The target is a bacterial plasmid stabilization protein, and the binder is a designed miniprotein of 93 residues.

Target sequence: MDYKIEIKKSAQKELKNLPNKELKRVIEKISSLATNPRPTECKKLSGDEKYRVRIGNYRILYSIEDNILTIFIIKVGHRKNVYE

Starting binder sequence: DNINVFASKKAAGYKGRARKVAEEVVKAAGIDPDTMEIGPGTDPDAIAKAIKDAAKKDPLLKNLDIHVVAQRDKKDPNKLDIFIMIVAGKNSQ

This is the structural model for those sequences.
């Protein structure tokens, strides 16, 4: 199952400000979501098909649109700024 | 390796090609692809644009939806990080 990955502009701004180490980890996680958009470690947040995954102290908030096989990266932020 | 290429399942076969294109571009800019060390005059946006332009000329990559982001390492501004997301779609999405 292959998914297109799109990164919203607000998330792109957050990526630009990430330390390089975390940015690399986020890119690796995003790549894995393209082949497994609902991994066991993900947490479904609401009925809106919004999901969260963890990378160290950072979280990726994304949505899944199965009808168009697309994952939207909505937010990448420190755990303090993303509800668990 | 500072050239990181990610692909969806449909684009996986083009991963090596995308890396090769990125290596040719950084090499043409005077950057050693094995180290990705850069000087203060290197413009990451120009590198990212050059990679995308080269991909548009490539017979294997031109139909893919390719996203390229290049940035200086925040801790080591003498290094360039390149992030390539290859999305296999029906003609670049």
């Amino acid at each position: 199952m292959d998914y297109k990955i799109e990164i919203k502009k607000s998330a792109q701004k957050e990526l630009k400000n990430l330390p390089n180490k975390e940015l690399k980890r986020v890119i690796e996680k995003i790549s894995s979501l393209a082949t497994n958009p609902r991994p066991t470690e993900c947490k479904k947040l609401s009925g809106d098909e919004k999901y969260r995954v963890r990378i160290g102290n950072y979280r990726i908030l994304y949505s899944i649109e199965d009808n168009i096989l697309t994952i939207f990266i909505i937010k990448v932020g420190h755990r303090k700024n993303v509800y668990e | 390796d500072n050239i990181n290429v990610f692909a969806s399942k449909k684009a996986a076969g083009y991963k090596g090609r995308a890396r090769k294109v990125a290596e040719e571009v950084v090499k043409a800019a005077g950057i050693d692809p094995d180290t990705m060390e850069i000087g203060p005059g290197t413009d990451p946006d120009a590198i990212a644009k050059a990679i995308k332009d080269a991909a548009k000329k490539d017979p294997l990559l031109k139909n893919l939806d390719i996203h390229v982001v290049a940035q200086r390492d925040k801790k080591d501004p003498n290094k360039l990080d390149i992030f390539i997301m290859i999305v296999a779609g029906k003609n670049s999405q």

All structures and outcomes here are computed, not measured: each mutation was judged by how a structure prediction model scored the interface with and without it.

### Trial 1: F6->Y

The starting design was the first incumbent. Its F6, on the binder's first strand, lay against I27, E28 and S31 of the target. The mutation kept the aromatic ring and added a hydroxyl group.

It was predicted to be tolerated, with no real change in binding. Y6 still met the target's I27 and S31 but no longer E28. The likely reason is that the ring, which does most of the covering, was preserved. The incumbent stayed as it was.

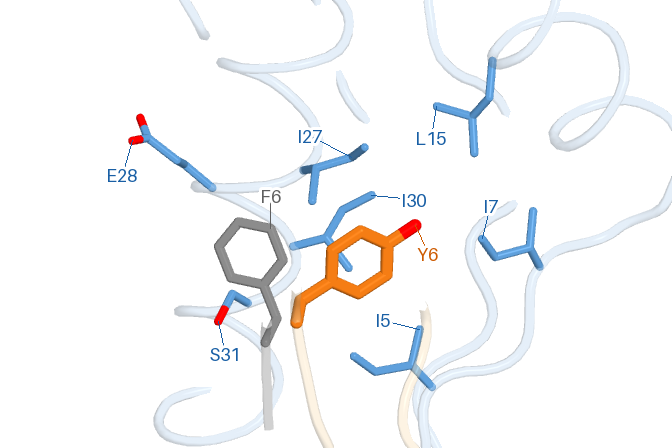
F6 (gray) and its replacement Y6 (orange), with the target's I5, I7, L15, I27, E28, I30 and S31 in blue. Dashes in these pictures mark polar contacts in a single prediction; the text counts only contacts that most of the models share.

### Trial 2: K74->N

K74 sits in a binder loop, where it made only slight contact with N17, L18 and N20 of the target. Asparagine is shorter and uncharged.

The mutant was expected to bind about as well as the incumbent, which was kept. N74 rested against the target's N17. Since the lysine had been doing little here, there was probably little to lose.

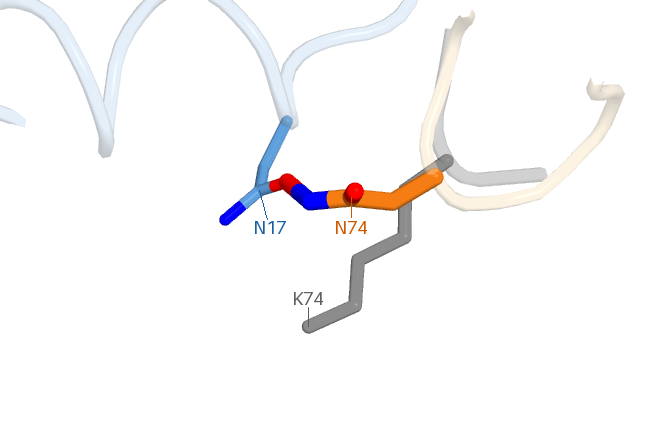
K74->N near the target's N17, with the old binder laid onto the new pose.

### Trial 3: D73->G

Next door in the same loop, the side chain of D73 hydrogen-bonded to the target's N20 and lay against it. Glycine has no side chain to do either.

Even so, the mutation was predicted to be tolerated, and the incumbent did not change. G73 had no lasting contact with the target. Elsewhere, the binder's S8 gained a hydrogen bond to the target's D2, and K9 came to rest on T35; these gains may have offset the loss.

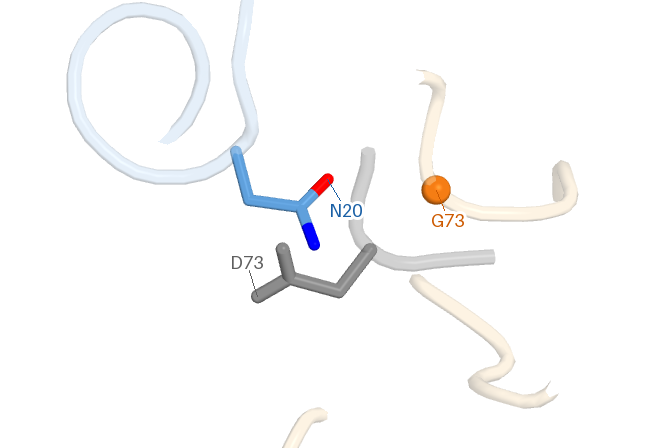
D73->G beside the target's N20.

### Trial 4: D65->E

D65, on the binder's second strand, formed a salt bridge with the target's K4. Glutamate carries the same negative charge on a side chain one carbon longer.

The outcome was neutral: the mutant was predicted to be neither a stronger nor a weaker binder, so the incumbent stayed. E65 kept the salt bridge with K4, and the binder's K9 also settled against T35. Conserving the charge probably explains the tolerance.

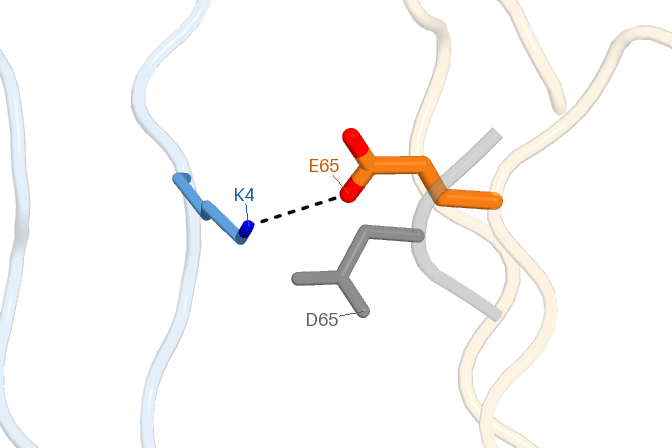
D65->E beside the target's K4.

### Trial 5: A7->L

A7 lies between F6 and S8 on the binder and had no lasting contact with the target. Leucine offered a much larger greasy side chain.

This mutation, too, was predicted to be tolerated, without a gain, and the incumbent was retained. L7 only grazed the target's S31 and A34. The added bulk seems to have found too little surface to matter.

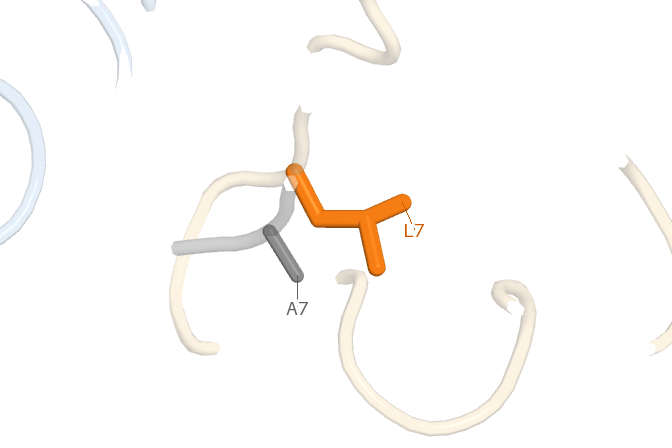
A7->L, where no target residue is close enough to be drawn.

### Trial 6: K75->T

K75 is a loop residue that did not touch the target in any lasting way. Threonine is smaller and uncharged.

No meaningful change in binding was predicted, and the incumbent held. T75 made no lasting contact either, as might be expected of a position away from the interface.

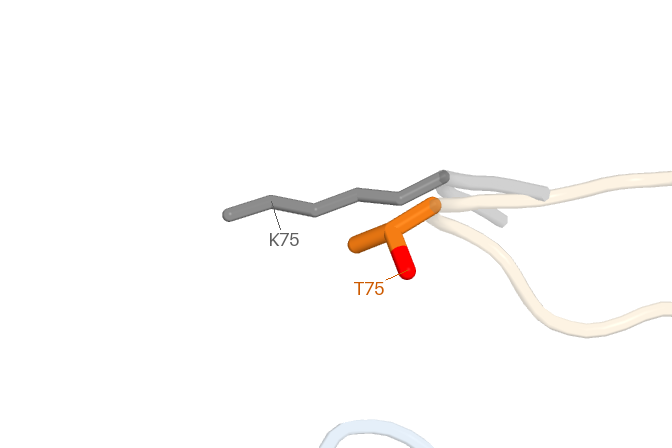
K75->T, with the old binder laid onto the new pose and no target residue close enough to be drawn.

### Trial 7: F83->W

F83, on the binder's third strand, covered the target's L23 and I27. Tryptophan is also aromatic, but larger.

The mutant was expected to bind about as well as the incumbent, which therefore stayed. W83 met a different pair of target residues, I7 and L15. The backbone of the binder's D1 gained a hydrogen bond to N20, while F6 lost its contact with S31. The larger ring appears to have exchanged one greasy patch for another, with no net benefit.

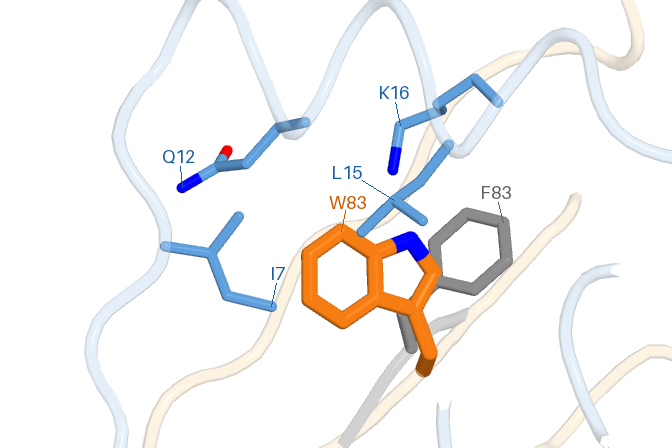
F83->W near the target's I7, Q12, L15 and K16, with the old binder laid onto the new pose.

### Trial 8: F83->Y

The same position was mutated again, still in the starting design, where F83 lay on the target's L23 and I27. Tyrosine keeps the size of the ring and adds a hydroxyl group.

This mutation was predicted to be strongly advantageous, and the F83->Y mutant became the incumbent. Y83 kept L23 and I27 and added the target's K24. The whole pose shifted: F6 also reached K24, S8 hydrogen-bonded to D2, and the backbone of K9 hydrogen-bonded to T35, while F6 lost S31, K9 lost D2 and M85 lost I7. A ring with a polar group plausibly suits a patch that is greasy but bordered by a lysine.

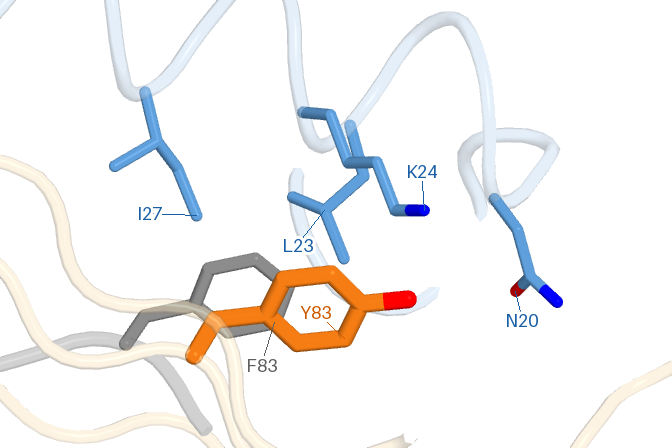
F83->Y with the target's N20, L23, K24 and I27.

### Trial 9: D32->K

From here, mutations were made in the binder carrying Y83. D32 is in a loop and had no lasting contact with the target. Lysine reverses its charge.

The mutation was predicted to be severely damaging, so the incumbent stayed. K32 did not touch the target either, but the pose shifted. F6 lost K24, the K9 backbone lost its hydrogen bond to T35, and the D65 side chain lost one to the backbone of I5; the K10 backbone gained one to D2. The contacts at position 32 do not explain why a change there had such reach.

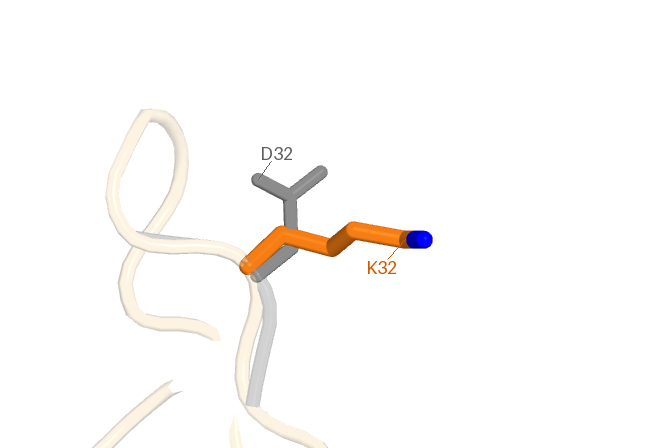
D32->K, with the old binder laid onto the new pose and no target residue close enough to be drawn.

### Trial 10: F6->S

In the incumbent, F6 covered the target's K24, I27 and E28. Serine is small and polar.

The mutant was expected to be a far weaker binder, and the incumbent was kept. The model could not place it reliably on the target, so no new contacts can be described. Losing a large greasy ring over I27 is the likely cause.

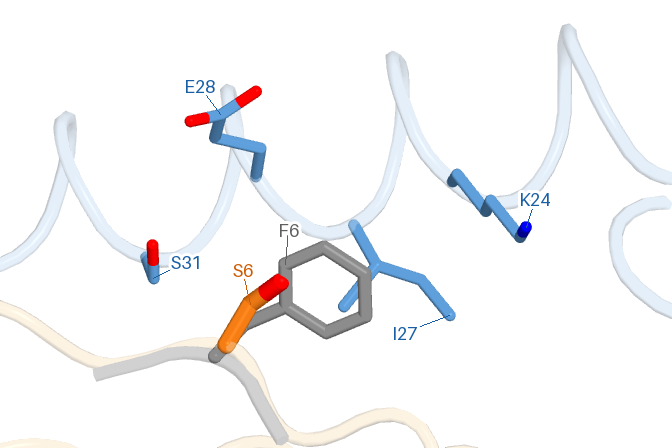
F6->S near the target's K24, I27, E28 and S31, with the variant laid onto the earlier design's pose.

### Trial 11: V87->F

V87, on the third strand, lay against D2 and A34 of the target. Phenylalanine is greasy too, but much bulkier.

The mutation was predicted to be damaging, and the incumbent remained. F87 did touch more of the target, meeting I5, S31 and A34, and Q71 gained a hydrogen bond to N20. But H67 and M85 both lost I5, and K9 lost T35. The large ring probably took space that its neighbors had been using.

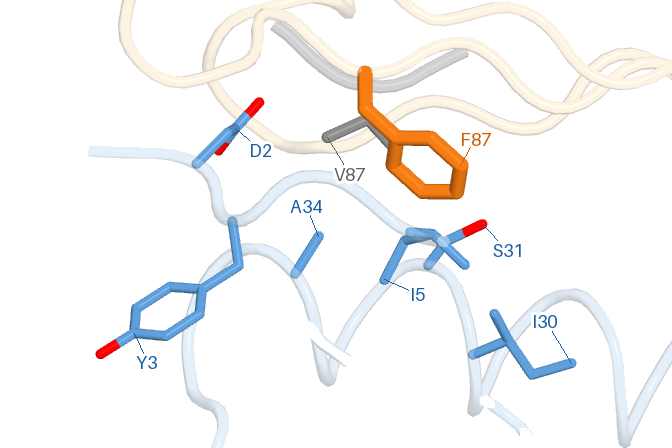
V87->F among the target's D2, Y3, I5, I30, S31 and A34.

### Trial 12: A7->Y

A7 now made slight contact with the target's S31. Tyrosine put a large aromatic side chain there.

The mutant was expected to be a much weaker binder, leaving the incumbent in place. Y7 still only skimmed S31, and the pose shifted. F6 lost K24 and E28, and the K9 backbone exchanged its hydrogen bond to T35 for one to D2. The K10 backbone also bonded to D2, and D65 formed a salt bridge with K4. The bulk probably disturbed the fit without earning contacts of its own.

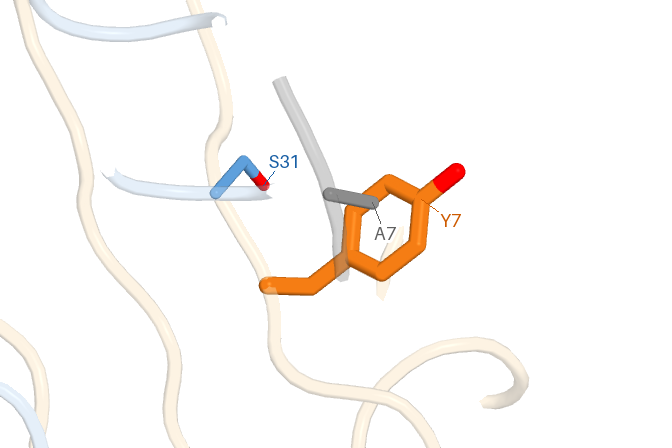
A7->Y near the target's S31.

### Trial 13: M85->F

M85, in the middle of the third strand, touched four target residues: I5, I27, I30 and S31. Phenylalanine swaps its flexible chain for a rigid ring.

This was predicted to be severely damaging, and the incumbent stood. F85 met only I7. The pose shifted, and the binder lost S8's hydrogen bond to D2, the K9 backbone's bond to T35 and D45's salt bridge with K16. A flexible side chain probably fits this greasy pocket better than a stiff ring.

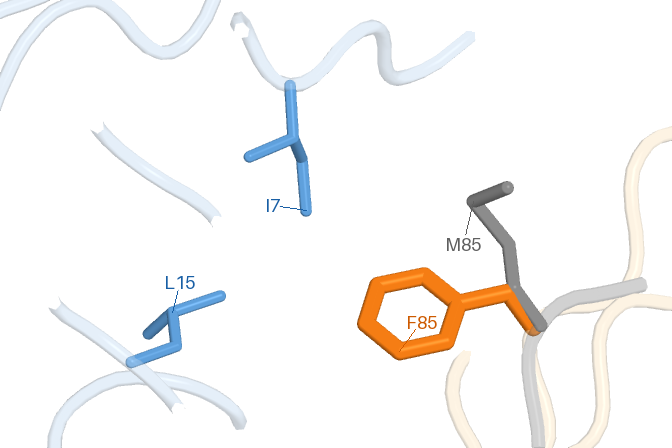
M85->F near the target's I7 and L15, with the old binder laid onto the new pose.

### Trial 14: V69->A

V69, on the second strand, rested against the target's K16. Alanine is greasy as well, but smaller.

The mutant was expected to bind far more weakly, so the incumbent was unchanged. The model gave no dependable placement for it, which leaves the new contacts unknown. The trimmed side chain probably covered too little of K16.

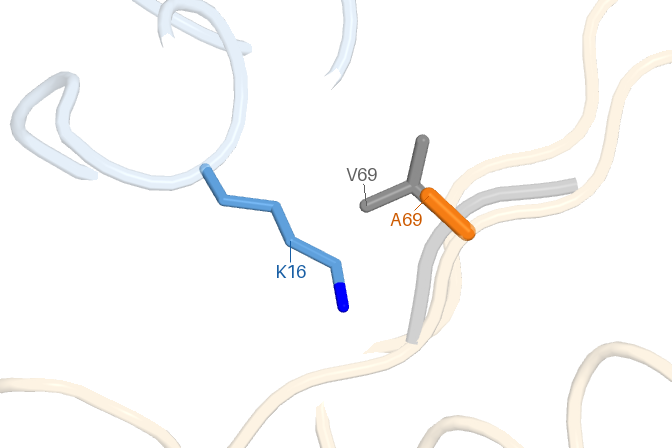
V69->A beside the target's K16, with the variant laid onto the earlier design's pose.

### Trial 15: D73->G

This mutation had been tried in the starting design; now it was made alongside Y83. D73 again hydrogen-bonded to the target's N20.

This time it was predicted to be damaging, and the incumbent was kept. G73 just brushed N20. The neighboring K74 lost its hydrogen bond to the backbone of K16 and its contact with N20, though it now touched P19, and Q71 gained a bond to the K16 backbone. The lost hydrogen bond at position 73 probably contributed.

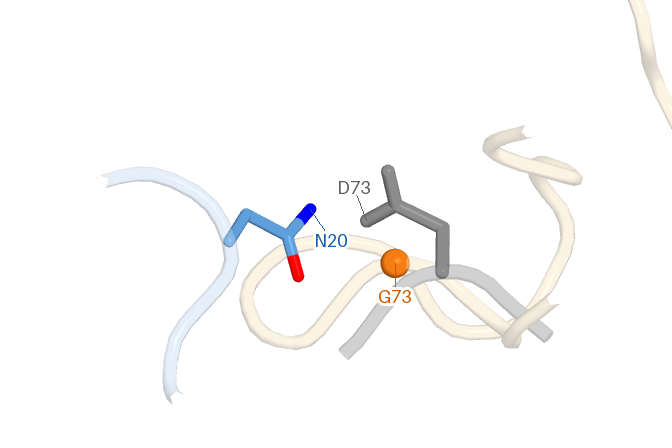
D73->G beside the target's N20, made in the incumbent carrying Y83.

### Trial 16: F6->Y

Another repeat in the new background: F6 now lay against the target's K24, I27 and E28, and tyrosine added its hydroxyl group.

The mutant was predicted to be a far weaker binder, so F6 stayed. Y6 kept only I27. S8 lost its hydrogen bond to D2, the K9 backbone its bond to T35, and D65 its bond to the backbone of I5, while the K10 backbone gained one to D2. The added polar group probably fit less well in this pose than in the original one.

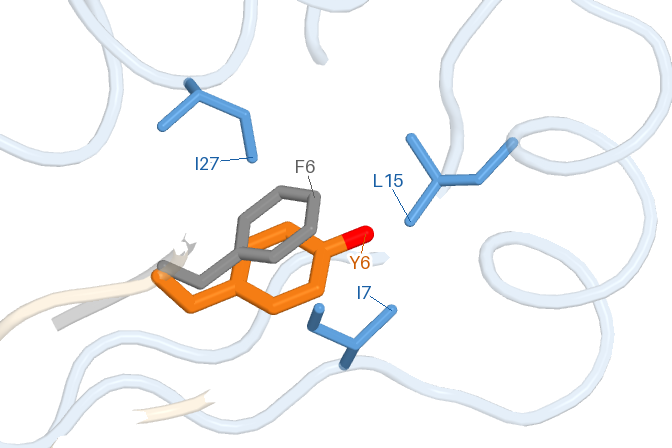
F6->Y near the target's I7, L15 and I27, with the old binder laid onto the new pose.

### Trial 17: K74->F

In the incumbent, the K74 side chain hydrogen-bonded to the backbone of the target's K16 and lay on N20. Phenylalanine is greasy and cannot form that bond.

The mutation was predicted to be severely damaging, and the incumbent was retained. The model found no reliable placement, so the new contacts are unknown. Losing the polar end of the lysine is a likely cause.

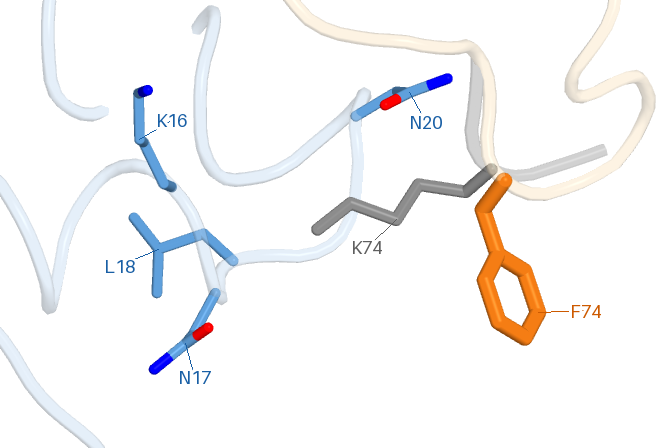
K74->F near the target's K16, N17, L18 and N20, with the variant laid onto the earlier design's pose.

### Trial 18: S8->N

The side chain of S8, in a loop after the first strand, hydrogen-bonded to the target's D2. Asparagine is also polar, but larger.

The mutant was expected to be a much weaker binder, and the incumbent stayed. Again the model offered no trustworthy placement. Asparagine can form hydrogen bonds too, so its extra size is the likelier problem.

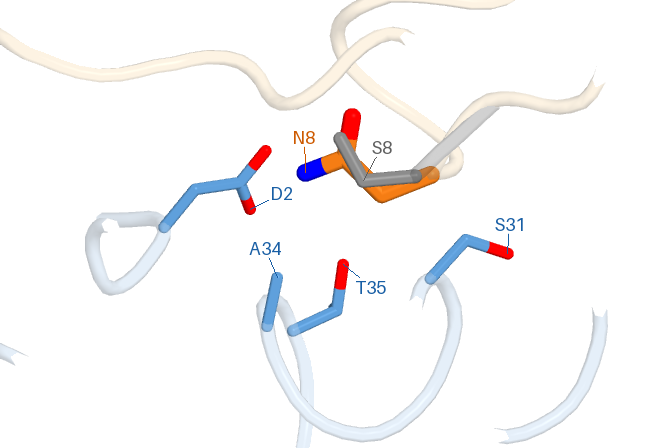
S8->N near the target's D2, S31, A34 and T35, with the variant laid onto the earlier design's pose.

### Trial 19: V69->L

V69 was mutated once more, still resting on the target's K16. Leucine is greasy and one carbon larger.

The mutation was predicted to be strongly advantageous, and the mutant became the new incumbent. L69 kept its contact with K16, while K74 lost its contact with N20 and D81 a hydrogen bond to N20. The larger side chain may cover the lysine's carbon chain better, though the contacts alone do not account for so large a gain.

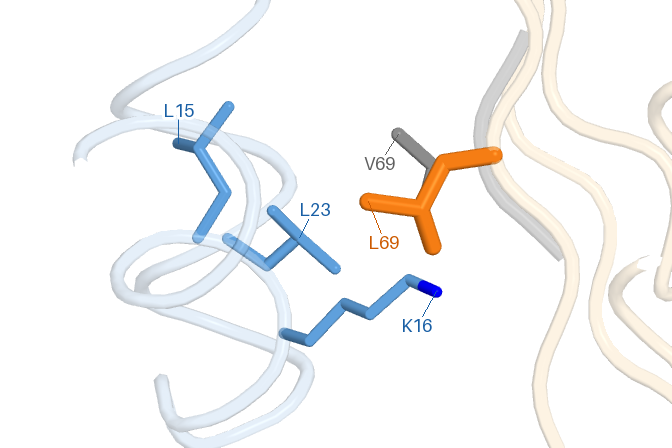
V69->L with the target's L15, K16 and L23.

### What this target wants from a binder

The best design overall is this last mutant, which carries F83->Y and V69->L and is predicted to bind far more strongly than the starting design.

Final binder sequence: DNINVFASKKAAGYKGRARKVAEEVVKAAGIDPDTMEIGPGTDPDAIAKAIKDAAKKDPLLKNLDIHVLAQRDKKDPNKLDIYIMIVAGKNSQ

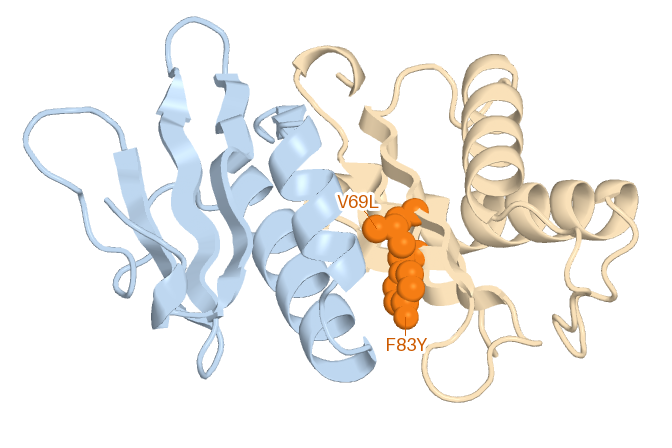
The whole final complex, with the target in pale blue, the binder in pale orange and the side chains that differ from the start as orange spheres.

The predictions favor a greasy center with a polar rim. At the center, position 83 favors tyrosine over L23, K24 and I27 of the target; phenylalanine and tryptophan were level with each other and well behind. Position 6 favors phenylalanine over K24, I27 and E28. Tyrosine was tolerated there only before Y83 was present, and serine was strongly disfavored. Position 85 favors methionine among I5, I27, I30 and S31, and position 87 favors valine against D2 and A34; phenylalanine was disfavored at both. Position 69 favors leucine against K16, with valine behind it and alanine far worse.

At the rim, the predictions favor a small serine at position 8 for D2, a negative charge at position 65 near K4, and aspartate at position 73 for N20. Lysine at position 74 is favored for the backbone of K16 and L18. Glycine at 73 and asparagine at 74 were tolerated in the starting design, but glycine was damaging once Y83 was in place, and asparagine was not retested there.

What to avoid is bulk where there is no room for it, as with tyrosine at position 7, and the loss of greasy cover at positions 6 and 69. Distance from the target is no guarantee of safety: K75->T was tolerated, yet D32->K was severely damaging for reasons the contacts do not show. And because F6->Y and D73->G fared worse after F83->Y, a tolerated mutation is worth testing again whenever the incumbent changes.